Researcher: The target is the two-component-system connector protein AriR from Erwiniaceae.

Target sequence: MDNGGQKIPVEIHQLIGNVAKELIRSGRSLTLDELTRALHRLSETAKDTAVRERSREIIALLLKRMH

Starting nanobody, numbered sequentially along the chain: QVQLVESGGGLVQAGGSLRLSCAVSGRTSSIFAVGWFRQAPGKEREFVAGIVWSVGTTYVADSAKGRFTISRDNAKNSVYLQMDSLKPEDTALYYCAARVRYLTSSGRIEPIQDYWGQGTQVTVSS

The two are predicted to dock like this:
Amino acid sequence: MDNGGQKIPVEIHQLIGNVAKELIRSGRSLTLDELTRALHRLSETAKDTAVRERSREIIALLLKRMH
Amino acid sequence: QVQLVESGGGLVQAGGSLRLSCAVSGRTSSIFAVGWFRQAPGKEREFVAGIVWSVGTTYVADSAKGRFTISRDNAKNSVYLQMDSLKPEDTALYYCAARVRYLTSSGRIEPIQDYWGQGTQVTVSS
């Protein structure tokens, strides 16, 4: 199953981009594991409820879409 | 290379329980996530539950919330799906799948590959 029929919202792209920039700025490798750890931390601790929800949503997408 | 072997399927009465097991072997240090999927005859394969390897976060599909629980035994490299309050509509071939990531030599794009088990049949009679 692929993702060709579904468009990723701009808010999801922006959150992923912001996390990736922070990983690079902090000298960490940009890997799926590092991205997921950062998203997991945000899902637990971010002050903004929308950021927490979107972080969980990204992680869930990574689980649901196996081919 | 990652290999997955499912077990624990069978025939059970509605309201009953089963526990599925997924034994994972090979390059298990490369696993990002393991998930359970199911496919009923004439239907598309659907996600049931999954676990992210590095952080232990789990997700269960809406159709199974409150009834199914996913868990992991790190020492045995095994993932379990506990299925309670089974319904006839849970009848399906259940697959375990692992999402594996690699780091390219350039470090720019981490390729993702998914590996699947053979499936184990669950049949819930009314």

Modeller: Every structure and effect here comes from a computed prediction of the interface, with nothing measured in a lab.

Researcher: What does Ala33Gly do in the binder's CDR1?

Modeller: The predicted effect is positive, and this mutant becomes the running best. Alanine and glycine both just graze target Leu63 and Met66. Elsewhere, binder Thr58 gains a backbone hydrogen bond to target Arg56, while binder Val55 leaves target Arg37. Losing the methyl group may let the loops settle differently.

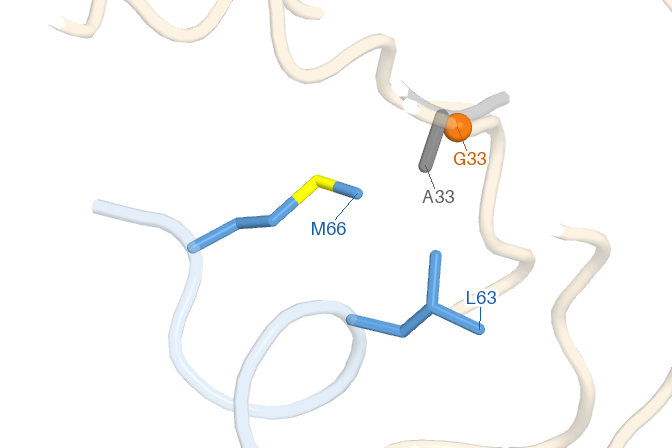
Ala33Gly beside target Leu63 and Met66, with the old side chain gray, the new residue orange and the target's residues blue. The close-ups each come from a single predicted structure, whose polar contacts are dashed; the discussion ignores those that don't recur across predictions.

Researcher: And Thr104Ser in CDR3?

Modeller: Predicted affinity holds about level, so threonine stays. Neither small hydroxyl side chain keeps a lasting contact with the target.

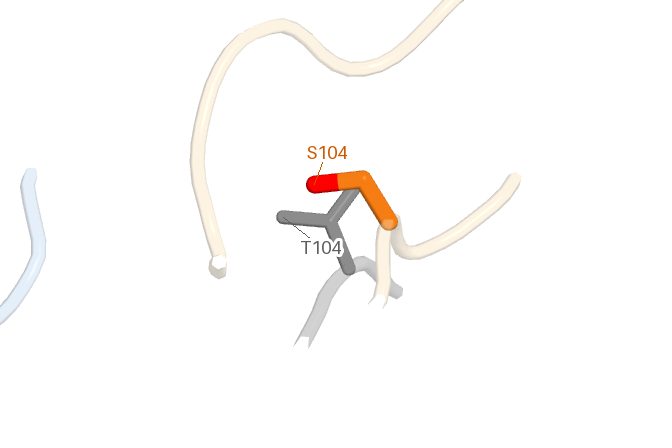
Thr104Ser, with no target residue near enough to draw.

Researcher: How about Thr57Asp+Asp114Ile, in CDR2 and CDR3?

Modeller: That is a predicted loss, and neither is kept. Asp57 hydrogen-bonds to target His40, which threonine only brushed. Ile114 rests against target Met66 and His67, but its hydrocarbon side chain cannot make aspartate's hydrogen bond to the His67 backbone. Binder Trp116 also loses its hold on His67, although binder Arg99 gains a bond there. Disruption around the target's C-terminus is a plausible cause, but the two mutations cannot be separated.

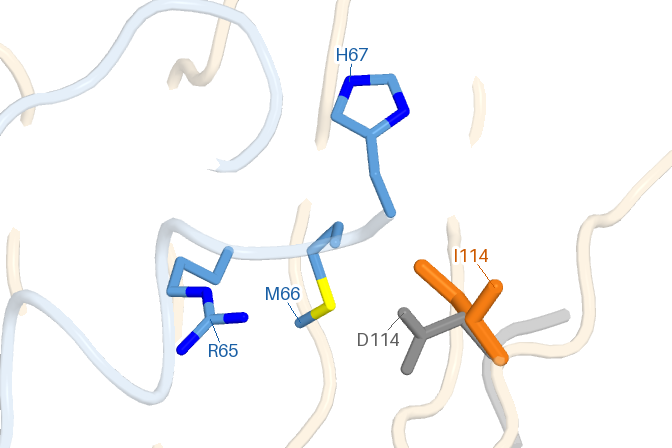
Asp114Ile with target Arg65, Met66 and His67.

Researcher: What happens with Gly107Asn in CDR3?

Modeller: The predicted effect is neutral, and glycine remains. It has no persistent target contact, and the added amide only skims target Ser29.

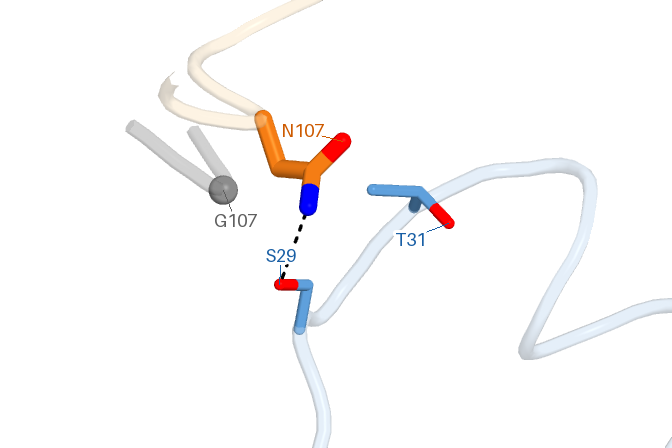
Gly107Asn near target Ser29 and Thr31.

Researcher: What about Arg101Val, also in CDR3?

Modeller: It is about as likely to bind, by the model, so the running best stands. Arginine's salt bridge with target Asp33 gives way to valine's nonpolar contact with target Leu32. Binder Phe32, Ser54 and Val55 pick up contacts while Phe47, Val52 and Thr58 lose some. The exchanges appear to cancel, suggesting that the salt bridge is replaceable.

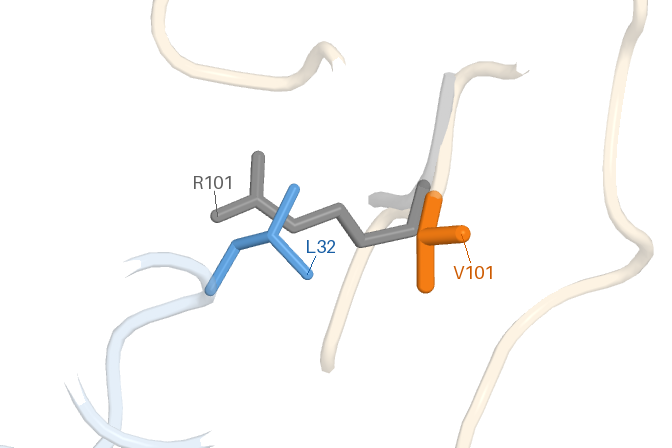
Arg101Val by target Leu32, with the old binder laid onto the new pose.

Researcher: And Asp114Tyr in CDR3?

Modeller: Predicted affinity falls sharply, and the mutant is dropped. Aspartate lies against target Met66 and hydrogen-bonds to the His67 backbone. With tyrosine, the model cannot place the binder reliably, so a poor fit for the large ring is only an inference.

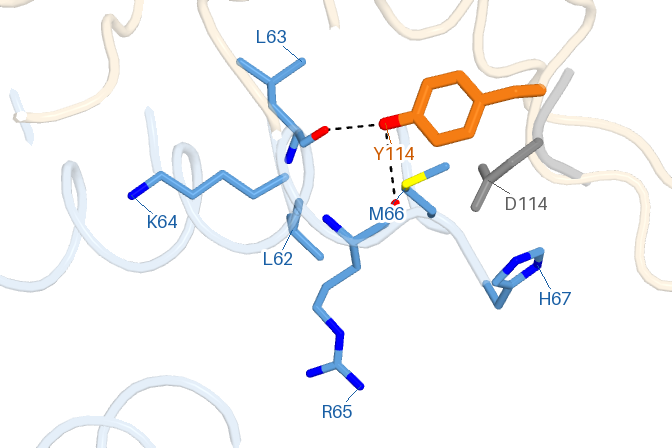
Asp114Tyr with target residues Leu62 through His67.

Researcher: How does Phe32Gln in CDR1 fare?

Modeller: It brings a large predicted loss, so phenylalanine stays. The ring sits against target Leu32, Thr36 and Leu62, a mostly nonpolar patch that a polar amide would probably cover poorly. No dependable binding arrangement emerges with glutamine.

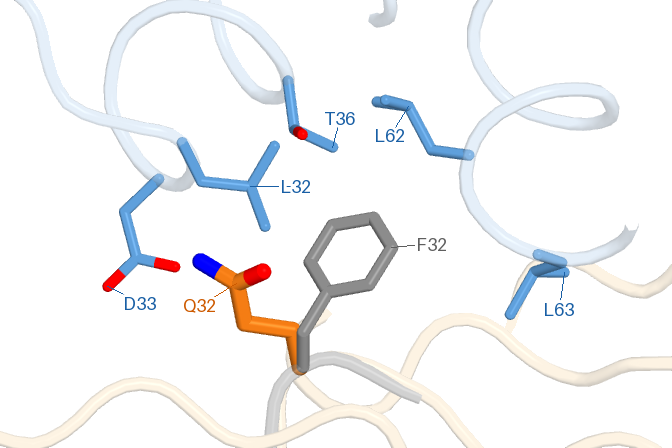
Phe32Gln laid onto the earlier pose, among target Leu32, Asp33, Thr36, Leu62 and Leu63.

Researcher: What of Ala97Val, at the start of CDR3?

Modeller: The predicted effect is strongly negative, and alanine is retained. It lightly touches target Met66, whereas the valine mutant has no trustworthy placement. There may be too little room for a branched side chain, but that faint contact alone does not explain the result.

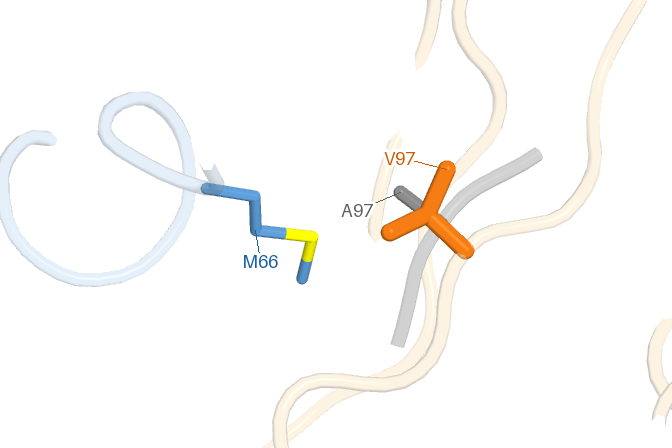
Ala97Val next to target Met66.

Researcher: What comes of Tyr59Asp+Arg108His, in CDR2 and CDR3?

Modeller: This mutant is far less likely to bind, by the model, and is set aside. Binder Tyr59 spreads over target Arg56, Ile59, Ala60 and Leu63, while binder Arg108 has no stable partner. With both changed, the binder's position is uncertain. Replacing a broad ring with a short, charged group is the likelier cause, though the pair does not establish that.

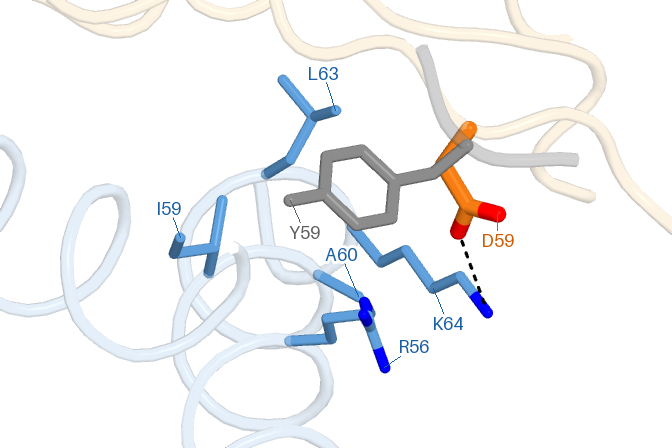
Tyr59Asp with target Arg56, Ile59, Ala60, Leu63 and Lys64.

Researcher: And Arg108Ile alone?

Modeller: Predicted affinity is essentially unchanged, so arginine stays. Isoleucine meets target Leu30 where arginine had no lasting contact, and binder Phe32 reaches target Leu63. Extra nonpolar contact does not always bring a benefit.

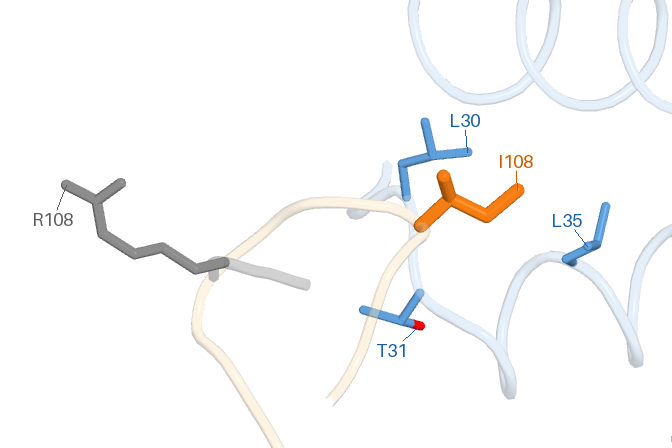
Arg108Ile near target Leu30, Thr31 and Leu35, with the old binder laid onto the new pose.

Researcher: What does Arg101Pro do?

Modeller: The predicted loss is large, and proline is rejected. Arginine's salt bridge to target Asp33 is removed, and no convincing complex appears. Valine gave up that bridge without a net penalty, so proline's rigid backbone and missing amide hydrogen more probably distort CDR3.

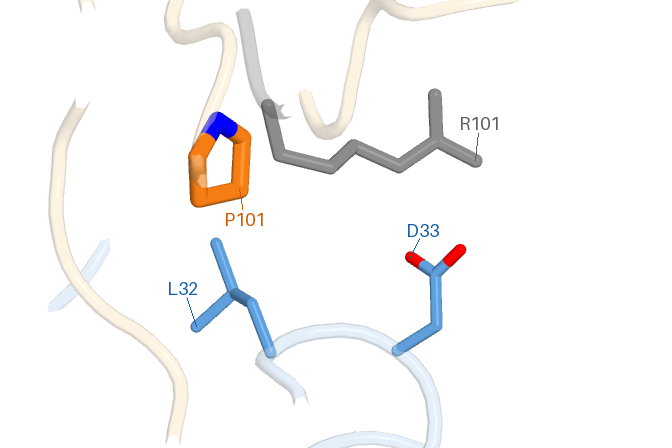
Arg101Pro laid onto the earlier pose, beside target Leu32 and Asp33.

Researcher: And Arg101Ile?

Modeller: Predicted affinity rises, and Ile101 joins Gly33 in the running best. Like valine, isoleucine trades the bridge with target Asp33 for packing against target Leu32. The binder shifts: its Phe32, Ser54 and Val55 gain contacts with target Leu63, Asp33 and Arg37, respectively. Its Phe47 and Val52 leave Leu63, and its Thr58 loses the bond to target Arg56. Much of this also happens with valine, so isoleucine's extra carbon may tip the balance by filling the nonpolar site more fully.

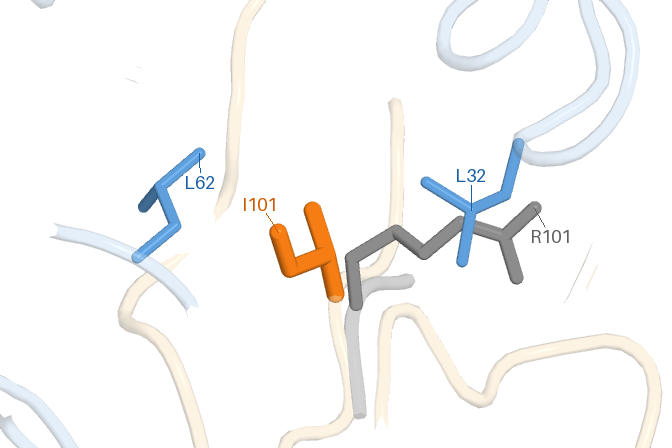
Arg101Ile with target Leu32 and Leu62, the old binder laid onto the new pose.

Researcher: What follows from Ser54Ala in CDR2?

Modeller: A predicted gain, which is carried forward. Serine touches target Asp33 and makes a backbone hydrogen bond with target Arg37. Alanine lacks that bond but nestles against target Asp33, Thr36 and Arg37. A small nonpolar group seems to suit this helix face better than a hydroxyl.

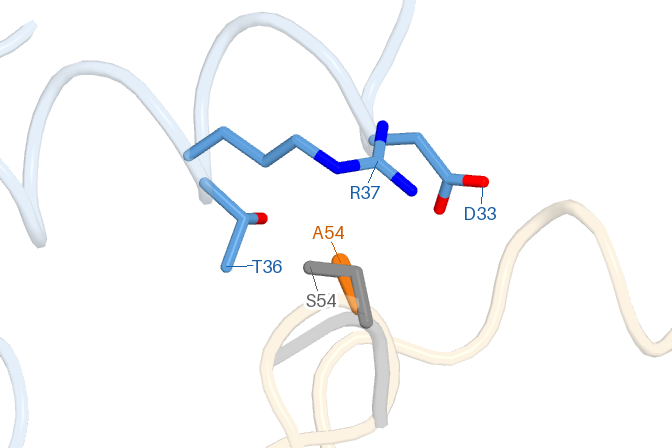
Ser54Ala against target Asp33, Thr36 and Arg37.

Researcher: And next door, Val55Gly?

Modeller: The predicted effect is negative, so valine remains. It leans on target Arg37 and His40, whereas glycine scarcely reaches Arg37. Even polar target residues offer packing surface, and losing it, perhaps along with loosening the loop, could explain the drop.

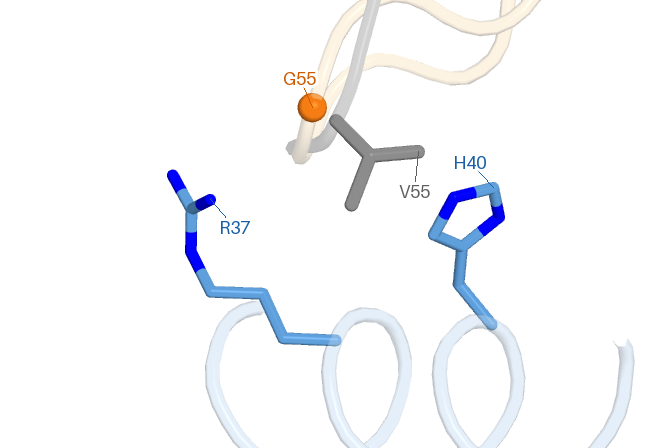
Val55Gly with target Arg37 and His40.

Researcher: How about Thr57Ile+Pro111His, in CDR2 and CDR3?

Modeller: The pair is more likely to bind, by the model, and both enter the running best. Ile57 packs against target His40, which threonine only grazed. His111 brushes target Asn3, where proline had no regular contact. Binder Ile112 also gains packing with target Gln6, while binder Leu103 leaves target Leu30. Either mutation, or both, could be responsible.

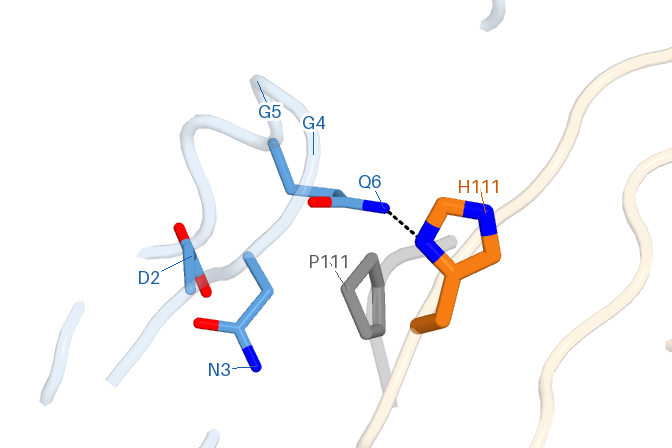
Pro111His beside target residues Asp2 through Gln6.

Researcher: What does Val52Trp do in CDR2?

Modeller: Predicted affinity falls steeply, and valine is kept. In the running best it again rests on target Leu63. Tryptophan instead reaches target Thr36, Leu39, His40 and Ile59, but binder Phe32 loses target Thr36 and Ile59, and binder Phe47 loses Leu63. The bulky indole appears to make its contacts by displacing well-placed neighbours.

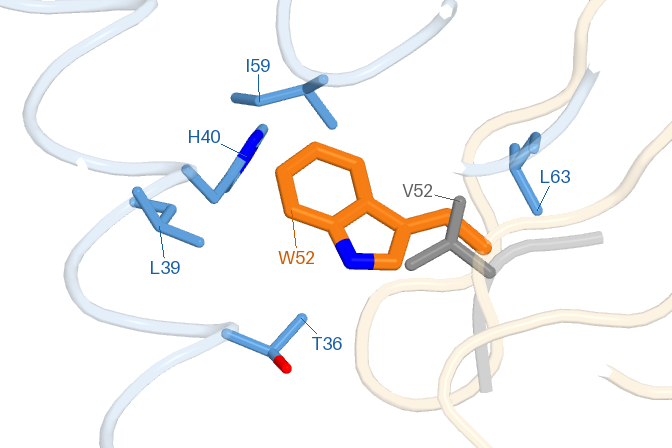
Val52Trp among target Thr36, Leu39, His40, Ile59 and Leu63.

Researcher: And Ile112Arg+Asp114Glu in CDR3?

Modeller: That is a heavy predicted loss, and neither is adopted. Arg112 still meets target Ile8 but lacks isoleucine's packing and backbone hydrogen bond with target Gln6. Glu114 keeps the charge yet gives up target Met66 and His67, merely skimming Arg65. Binder Phe32 gains target Leu32, but framework Phe37, Phe47 and Trp116 lose interactions along the target's C-terminal end. Longer side chains may unseat this region, though neither can be blamed alone.

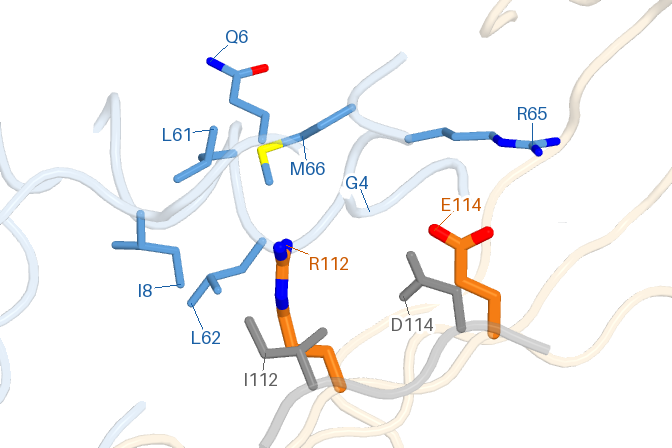
Ile112Arg+Asp114Glu with target residues including Gln6, Ile8, Arg65 and Met66.

Researcher: Which design is best overall?

Modeller: The one carrying Ala33Gly+Ser54Ala+Thr57Ile+Arg101Ile+Pro111His, a large predicted gain over the start, with a confidently modelled interface.

Its sequence is: QVQLVESGGGLVQAGGSLRLSCAVSGRTSSIFGVGWFRQAPGKEREFVAGIVWAVGITYVADSAKGRFTISRDNAKNSVYLQMDSLKPEDTALYYCAARVIYLTSSGRIEHIQDYWGQGTQVTVSS

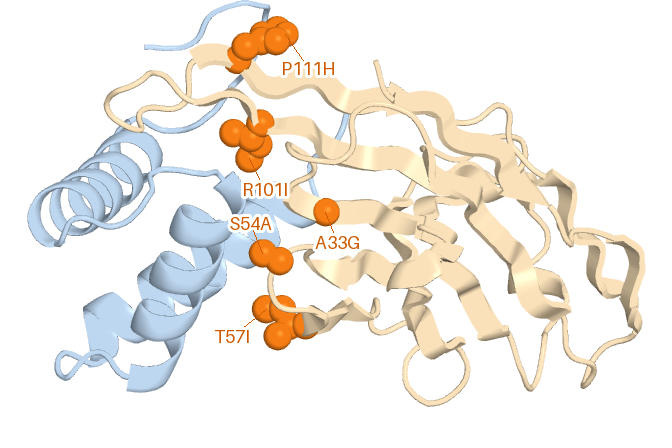
The whole final complex, with the target pale blue, the binder pale orange and side chains that differ from the start as orange spheres.

Researcher: So what does this target want from a binder?

Modeller: The predictions favor nonpolar coverage of its helices. Binder Phe32 supplies an aromatic ring against target Thr36, Ile59, Leu62 and Leu63, and binder Tyr59 probably serves similarly nearby. Isoleucine suits binder position 101, against target Leu32 and Leu62. CDR2 does well with modest aliphatic side chains: Val52, Ala54, Val55 and possibly Ile57, whose benefit is seen only together with His111.

At the target's C-terminal end, they favor keeping binder Arg99, the short Asp114 and Trp116 for hydrogen bonds to the target backbone, with framework Phe37 and Phe47 packing alongside. Apart from Asp114, that advice rests on modelled contacts alone.

In the binder, they disfavor added bulk at 52, 97 and 114, a polar replacement for Phe32, glycine at 55 and proline at 101. The single mutations at 104, 107 and 108 make little predicted difference.